The target is a phage integrase family protein from Bacillota, possibly a single domain of it: MRLENTSRGDDVVALVQPIKDRQKIAELKMELLKRNYKYYILCIIGLNTGLRIGDIIPLKVEDVRNKSHITLREEKTNKIKVFPINPQLRSELDKYTSGMENHEYLFPSRQRNRDGVRSHITRVQAYRYIKNVAEELGIENFGIHSFRKSFGYFYYQETKDIVKLMQIFNHSSQNVTRRYIGLTQEEIDESLENFFL

The starting design is an 83-residue minibinder: MTLKEKMEKIREVMKSGKYNSEDALEALFSLFMDAIDSFFELLAKADEEGSISEEDEQLIKDFKKFVQEFSKVVDKGLEKLNQ

Structure prediction before any mutation:
């Protein structure tokens, strides 16, 4: 049953990879901001939306500029996902994108494509960079889902609403999903208005 | 692991009482978030196929009850941590 125990044989505590407290989150954010503004922005999107790194890295400036929500097709499920950009995240994204063009990726690599435009960083590059910084700060068991798990844990701690959390993790308009969940987009947006990690 | 297996593991941990620390409660909640992902994968499969087996339909109904059980355990744990 243990999802990550194949190489370790550790107990339940050792299998979990959220960032365990707000102080460690703040330290990670500050160190990333100091070292590389691009990875700082990637981190705060992950922490404040619960999106997977693989869904964040292909975002373009136009996907967030003057938008109240991020709309994307989730890579793993091929379903459309809509997630609010709360006021604090809006402010950070506005500063980061102020000198960028709409067609540019939020997370450009050094590599340029045939049109002279930079491609986005890879999932491996993003994960490796952030993991290395997290490990230097003593954040144990950082993994590819740590942002999503940290978002979920603190969101529930603040709201105590498991149904809203479930809807955020599958923010879809599909008929089957609506039958079993029942929340509206407005309810989700309101719950995230003052949320910021 | 299947959704059913994840639910069984989480119920086992909840019955054992091994979630009395902040670390253990966070670990338990993280397992639950993995179960949420599996639940929505099951729903997405049912939507794609246009039908659902009797076994999976019963599992979806049980998952709703399971969520209520889980939230009660986590709420009690969080209340104790905030004292």
């Amino acid at each position: 049953m243990r999802l990550e125990n194949t190489s370790r044989g550790d107990d339940v505590v050792a299998l979990v990879q959220p960032i365990k407290d707000r102080q460690k989150i703040a330290e990670l954010k500050m160190e990333l901001l100091k070292r590389n503004y691009k990875y700082y922005i990637l981190c705060i999107i992950g922490l404040n939306t619960g999106l997977r790194i693989g869904d964040i890295i292909p975002l373009k400036v136009e996907d967030v500029r003057n938008k109240s929500h991020i709309t994307l097709r989730e890579e793993k499920t091929n379903k459309i996902k809509v997630f609010p950009i709360n006021p604090q995240l809006r402010s950070e994204l506005d500063k980061y994108t102020s000198g960028m063009e709409n067609h540019e990726y939020l997370f450009p690599s050094r590599q340029r494509n045939r049109d002279g435009v930079r491609s986005h960083i890879t999932r491996v590059q993003a994960y490796r960079y952030i993991k290395n910084v997290a490990e230097e700060l003593g954040i144990e068991n950082f993994g590819i889902h740590s942002f999503r798990k940290s978002f979920g844990y603190f969101y529930y701690q603040e709201t105590k609403d498991i149904v809203k959390l479930m809807q955020i993790f599958n923010h879809s308009s599909q008929n089957v999903t609506r039958r079993y969940i029942g929340l509206t987009q407005e309810e989700i947006d309101e719950s995230l208005e003052n949320f910021f990690l | 692991m299947t959704l059913k297996e994840k639910m069984e593991k989480i119920r086992e941990v909840m019955k054992s009482g091994k979630y009395n620390s902040e670390d253990a409660l966070e670990a338990l909640f993280s397992l639950f978030m993995d179960a949420i992902d599996s639940f929505f994968e099951l729903l997405a499969k049912a939507d794609e196929e246009g039908s659902i087996s009797e076994e999976d339909e019963q599992l979806i109904k049980d998952f709703k009850k399971f969520v209520q059980e889980f939230s009660k355990v986590v709420d009690k744990g969080l209340e104790k941590l905030n004292q």

The site is mostly helical. Target residues Ile162, Leu165, Met166 and Phe169 form a hydrophobic patch, with Tyr153 and Tyr156 at one end, Tyr180 at the other, and a basic flank of Lys76, Lys79, Arg148 and Lys149. The binder covers it with its second and third helices. All structures here are computed, and the effects on binding are predictions from scoring them, not measurements.

## Mutant 1: positions 22 and 29

The binder mutations p.Glu22Gly/p.Phe29Met score about level with the start, which remains the current lead. Glu22 only grazes target Tyr153, and glycine has no lasting contact. Met29 keeps the phenylalanine's contacts with target Tyr153 and Tyr156 but loses Ile162 and Leu165. The binder shifts and brings its Ser71 against target Ile162, which may partly compensate.

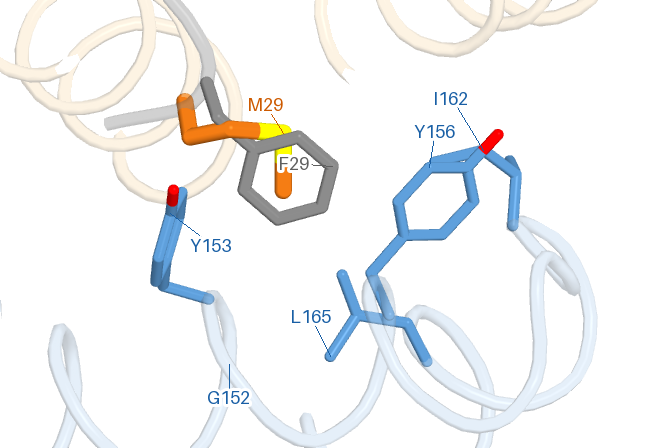
p.Phe29Met beside target Tyr153, Tyr156, Ile162 and Leu165, with the old side chain gray, the new one orange and target residues blue. These views use one predicted model apiece and draw its polar contacts as dashes; a bond that most other predictions lack is treated as absent in the text.

## Mutant 2: positions 1 and 67

p.Met1Val/p.Val67Phe comes out behind in the prediction and is dropped. In the current lead, Met1 has no stable target contact, while Val67 rests on target Ile162 and Met166. The mutant cannot be placed reliably on the target. Crowding by the larger ring is plausible, though the two mutations are not tested separately.

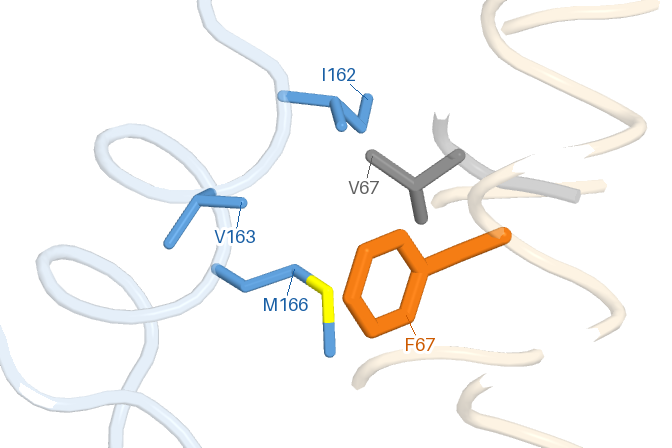
p.Val67Phe with target Ile162, Val163 and Met166.

## Mutant 3: position 34

p.Asp34Val is predicted to be damaging and is not kept. Asp34 forms a salt bridge with target Lys149, and with valine no dependable binding mode emerges. The likely cost is leaving that lysine without its acidic partner.

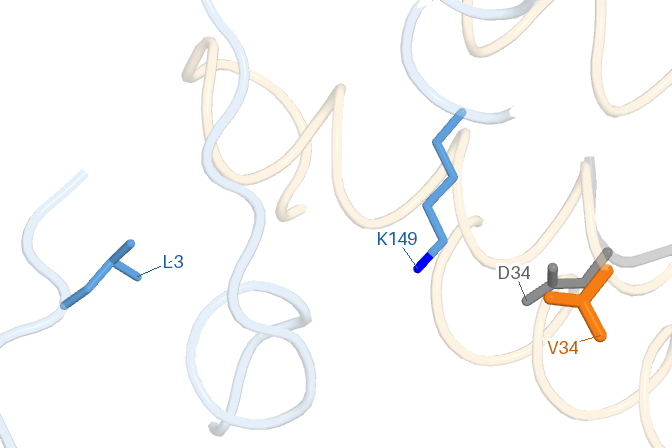
p.Asp34Val with target Leu3 and Lys149.

## Mutant 4: positions 40 and 78

p.Phe40Leu/p.Leu78Arg is superior by the score and becomes the current lead. Phe40 lies against target Met166, Asn170 and Ile181, whereas the smaller leucine meets Phe169 and Asn170. At position 78, packing against target Tyr156 and Gln157 gives way to a hydrogen bond from arginine's long, polar side chain to Tyr153.

The binder also repositions. Its Glu22 hydrogen-bonds to target Tyr153 and its Ser30 to the backbone of target Val16, while some packing is lost, including that of binder Ile36 on target Phe169. Neither mutation can be credited alone.

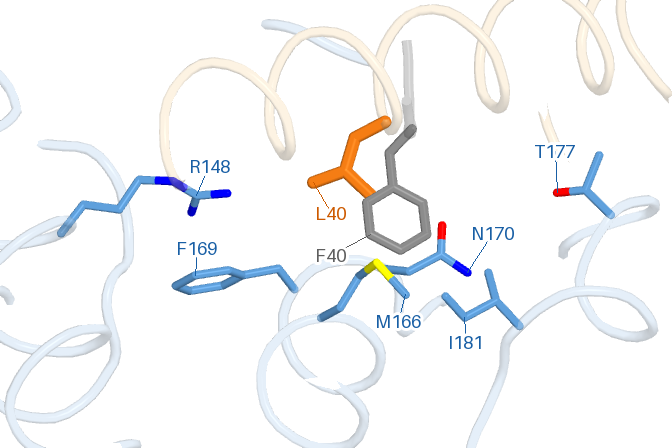
p.Phe40Leu with target Met166, Phe169, Asn170 and Ile181.

## Mutant 5: position 26

p.Glu26Ala comes out far ahead in the prediction and is carried forward. Glu26 sits against target Lys20 and Tyr153 without forming a salt bridge. Alanine retains both contacts and adds target Pro18. A methyl group probably suits this spot between two rings better than a carboxylate, which is costly to shield from water. The gain comes despite binder Ala27 and Ile52 losing touch with target Val12 and Thr177, respectively.

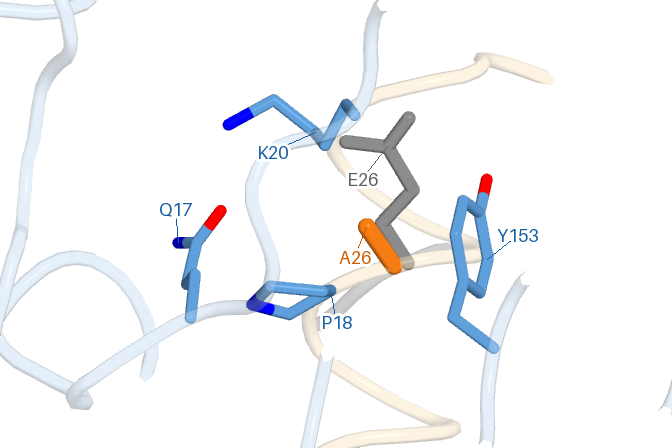
p.Glu26Ala with target Gln17, Pro18, Lys20 and Tyr153.

## Mutant 6: position 78

The predicted effect of p.Arg78Gly is negative, so arginine stays. Glycine gives up the hydrogen bond to target Tyr153 and the contact with Gln157, and binder Glu22 also loses its bond to that tyrosine. These losses probably explain the result, perhaps along with glycine's poor helix propensity.

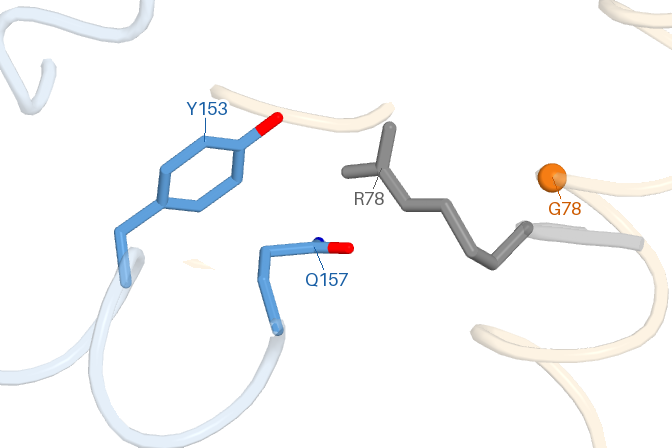
p.Arg78Gly with target Tyr153 and Gln157.

## Mutant 7: position 31

p.Leu31Lys is predicted to be tolerated, leaving the current lead in place. Leucine leans on target Leu15, which lysine only brushes, and target Val176 exchanges binder Asp47 for Ile52 as a neighbour. The hydrophobic contact at position 31 appears dispensable.

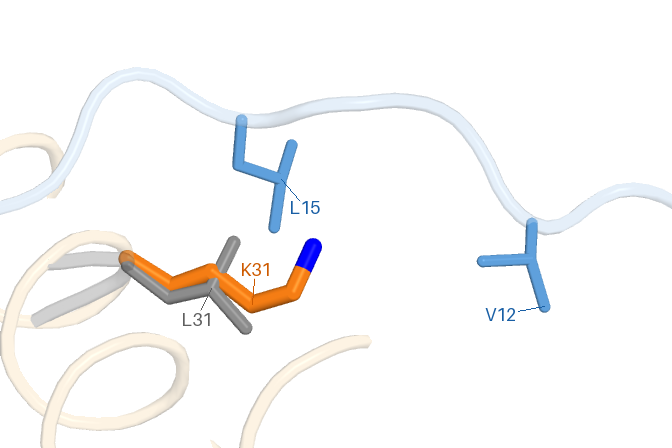
p.Leu31Lys with target Val12 and Leu15.

## Mutant 8: position 67

p.Val67Ala is predicted to be advantageous and joins the current lead. Alanine still reaches target Ile162 and Met166. Further along the helix, binder Ser71 gains packing against target Tyr156 and Ile162, and binder Asp75 against Tyr156. A smaller side chain seems to let the third helix settle closer, which also fits the setback of the mutant containing Phe67.

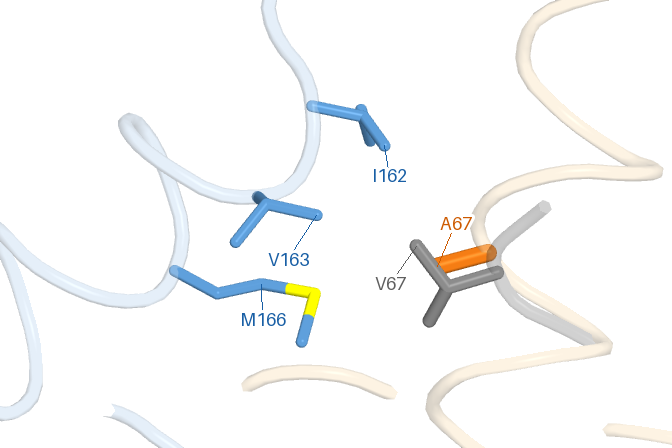
p.Val67Ala with target Ile162, Val163 and Met166.

## Mutant 9: positions 40 and 52

With p.Leu40Ile/p.Ile52Phe the score hardly moves, and neither mutation is retained. Ile40 meets target Phe169 and Asn170 just as leucine does. In the binder's loop, Phe52 keeps target Tyr180 but loses Val176. Other changes may cancel out: binder Ile36 gains target Phe169, for example, while binder Met33 loses target Arg148.

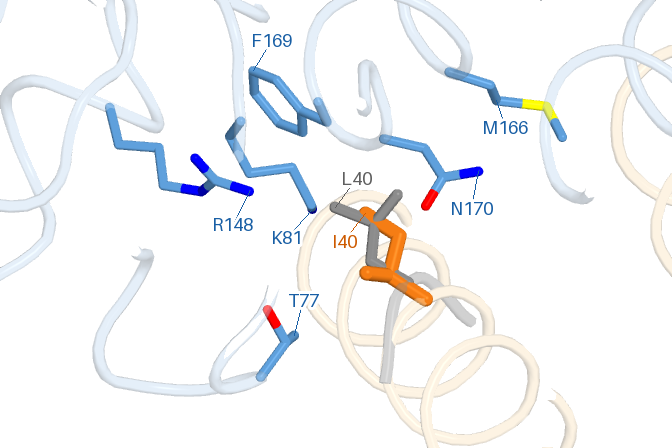
p.Leu40Ile with target Arg148, Met166, Phe169 and Asn170.

## Mutant 10: position 75

p.Asp75Glu is neutral in the prediction and is not adopted. Both acids lie against target Tyr156 and hydrogen-bond to it, and the longer glutamate adds a salt bridge to target Lys160. The price of desolvating and ordering two flexible side chains may offset that attraction.

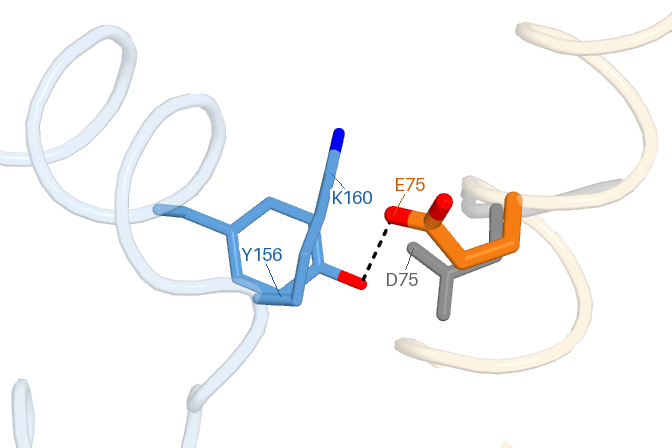
p.Asp75Glu with target Tyr156 and Lys160.

## Mutant 11: position 51

p.Ser51Met is far inferior by the score and is discarded. Neither side chain at this loop position makes a persistent target contact, yet the binder moves and its Leu43 leaves target Thr177. Direct contacts do not explain so large a loss; serine may support the loop's shape.

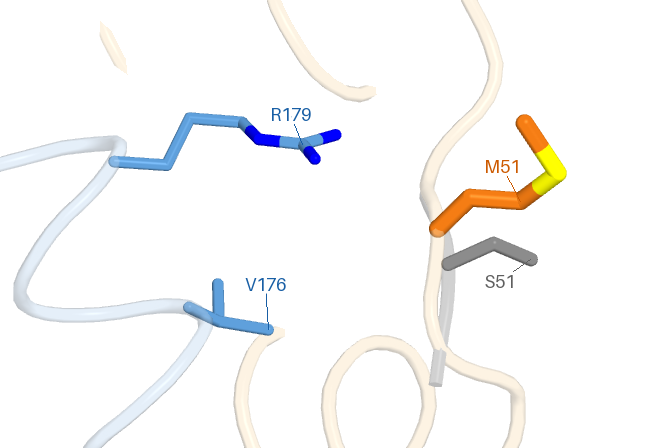
p.Ser51Met with target Val176 and Arg179.

## Mutant 12: position 40

p.Leu40Gln roughly ties with the current lead in the prediction, so leucine remains. Glutamine keeps the contact with target Asn170, adds Thr77, and trades packing against Phe169 for a hydrogen bond to its backbone. It also hydrogen-bonds to target Arg52, Glu74 and Arg148. The position apparently borders both polar and nonpolar surface and accepts either chemistry.

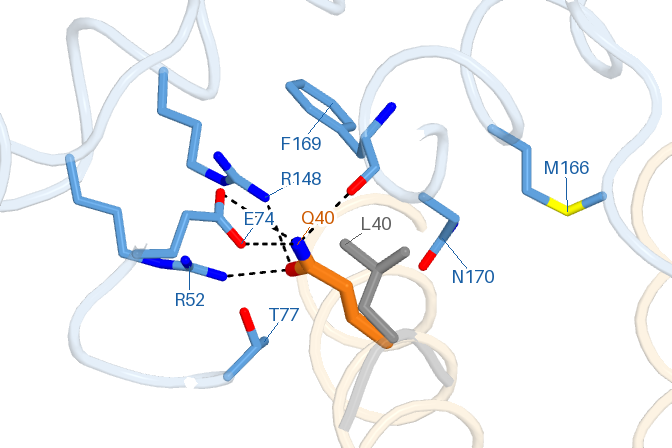
p.Leu40Gln with target Arg52, Glu74, Arg148, Phe169 and Asn170.

## Mutant 13: position 13

The predicted effect of p.Val13Lys is strongly negative, and valine is kept. This first-helix position has no regular target contact in either form. Even so, the binder shifts, losing the contacts of its Glu22, Met33 and Val74 with target Tyr153, Arg148 and Tyr156, respectively. Binder Arg78 also ends up near the like charge of target Lys160. Lysine may disturb packing between the binder's own helices and so distort the binding face.

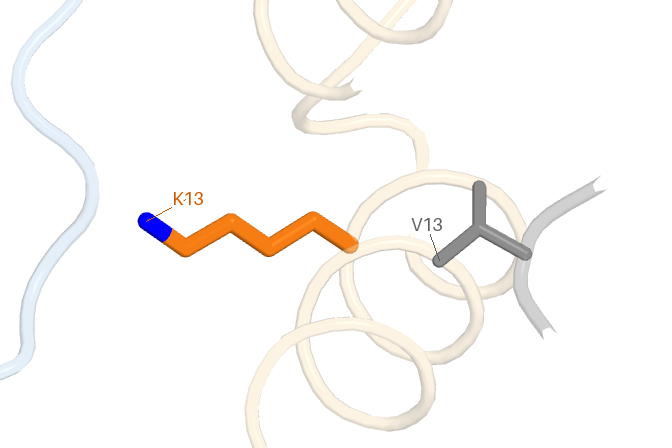
p.Val13Lys, with the old binder laid onto the new pose and no target residue near enough to draw.

## Mutant 14: position 57

p.Glu57Asp makes little difference to the score, and the current lead stands. The shorter acid loses glutamate's packing against target Tyr180 but preserves the hydrogen bond, suggesting that this packing adds little.

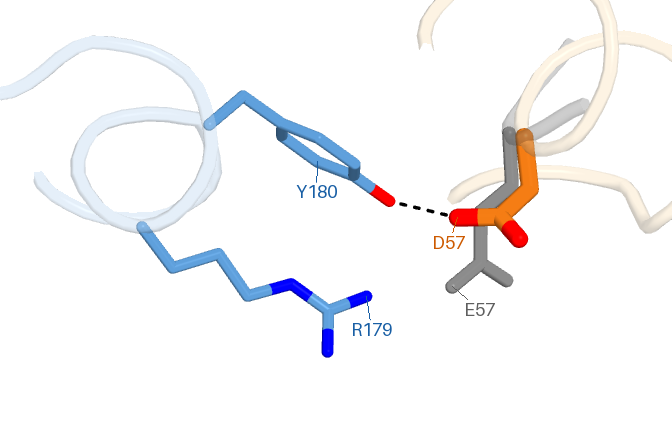
p.Glu57Asp with target Arg179 and Tyr180.

## Mutant 15: position 47

p.Asp47Gln is predicted to be tolerated but is not carried forward. Asp47 forms a salt bridge with target Lys79 and hydrogen bonds with the side chain and backbone of Thr177. Glutamine scarcely reaches either residue. Binder Glu57 also loses target Tyr180, while binder Glu22 gains contact with target Lys20. The contacts do not explain why these losses cost so little.

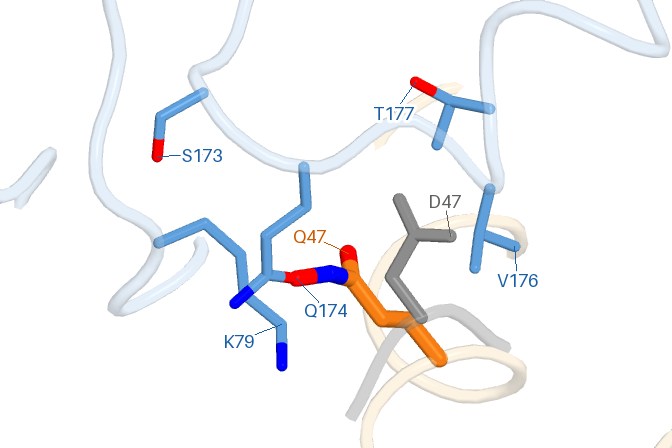
p.Asp47Gln with target Lys79, Val176 and Thr177.

## The resulting design

The best design overall is mutant 8: MTLKEKMEKIREVMKSGKYNSEDALAALFSLFMDAIDSFLELLAKADEEGSISEEDEQLIKDFKKFAQEFSKVVDKGREKLNQ

It carries p.Glu26Ala/p.Phe40Leu/p.Val67Ala/p.Leu78Arg and comes out far ahead of the start in the prediction, with a confidently modelled interface.

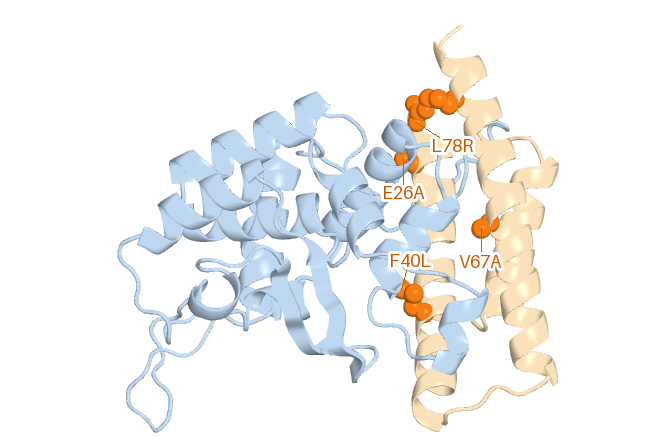
The whole final complex, with the target pale blue, the binder pale orange and side chains that differ from the start as orange spheres.

## What the target wants

The predictions favor a hydrophobic face with small residues where the fit appears close. Binder Phe29, Phe32, Met33, Ile36, Phe39 and Phe63 cover the target patch around Ile162, Met166 and Phe169, though most are untested by mutation. The clearest preferences are for alanine at binder position 26, against target Pro18 and Tyr153, and at position 67, against Ile162 and Met166.

Around that face, the predictions favor an acid at binder position 34 for target Lys149, and arginine at 78 for target Tyr153. Binder Asp37 and Glu41 pair with more of the basic flank. Position 40 accommodates leucine, glutamine and, in a double mutant, isoleucine. Positions 31, 47, 57 and 75 tolerate the replacements tried, and extra polar contacts do not reliably improve predicted binding.

The predictions argue against valine at binder position 34, glycine at 78 and, less certainly, a bulky ring at 67. They also favor keeping binder Val13 and Ser51, where lysine and methionine, respectively, bring the largest predicted losses although neither position steadily contacts the target.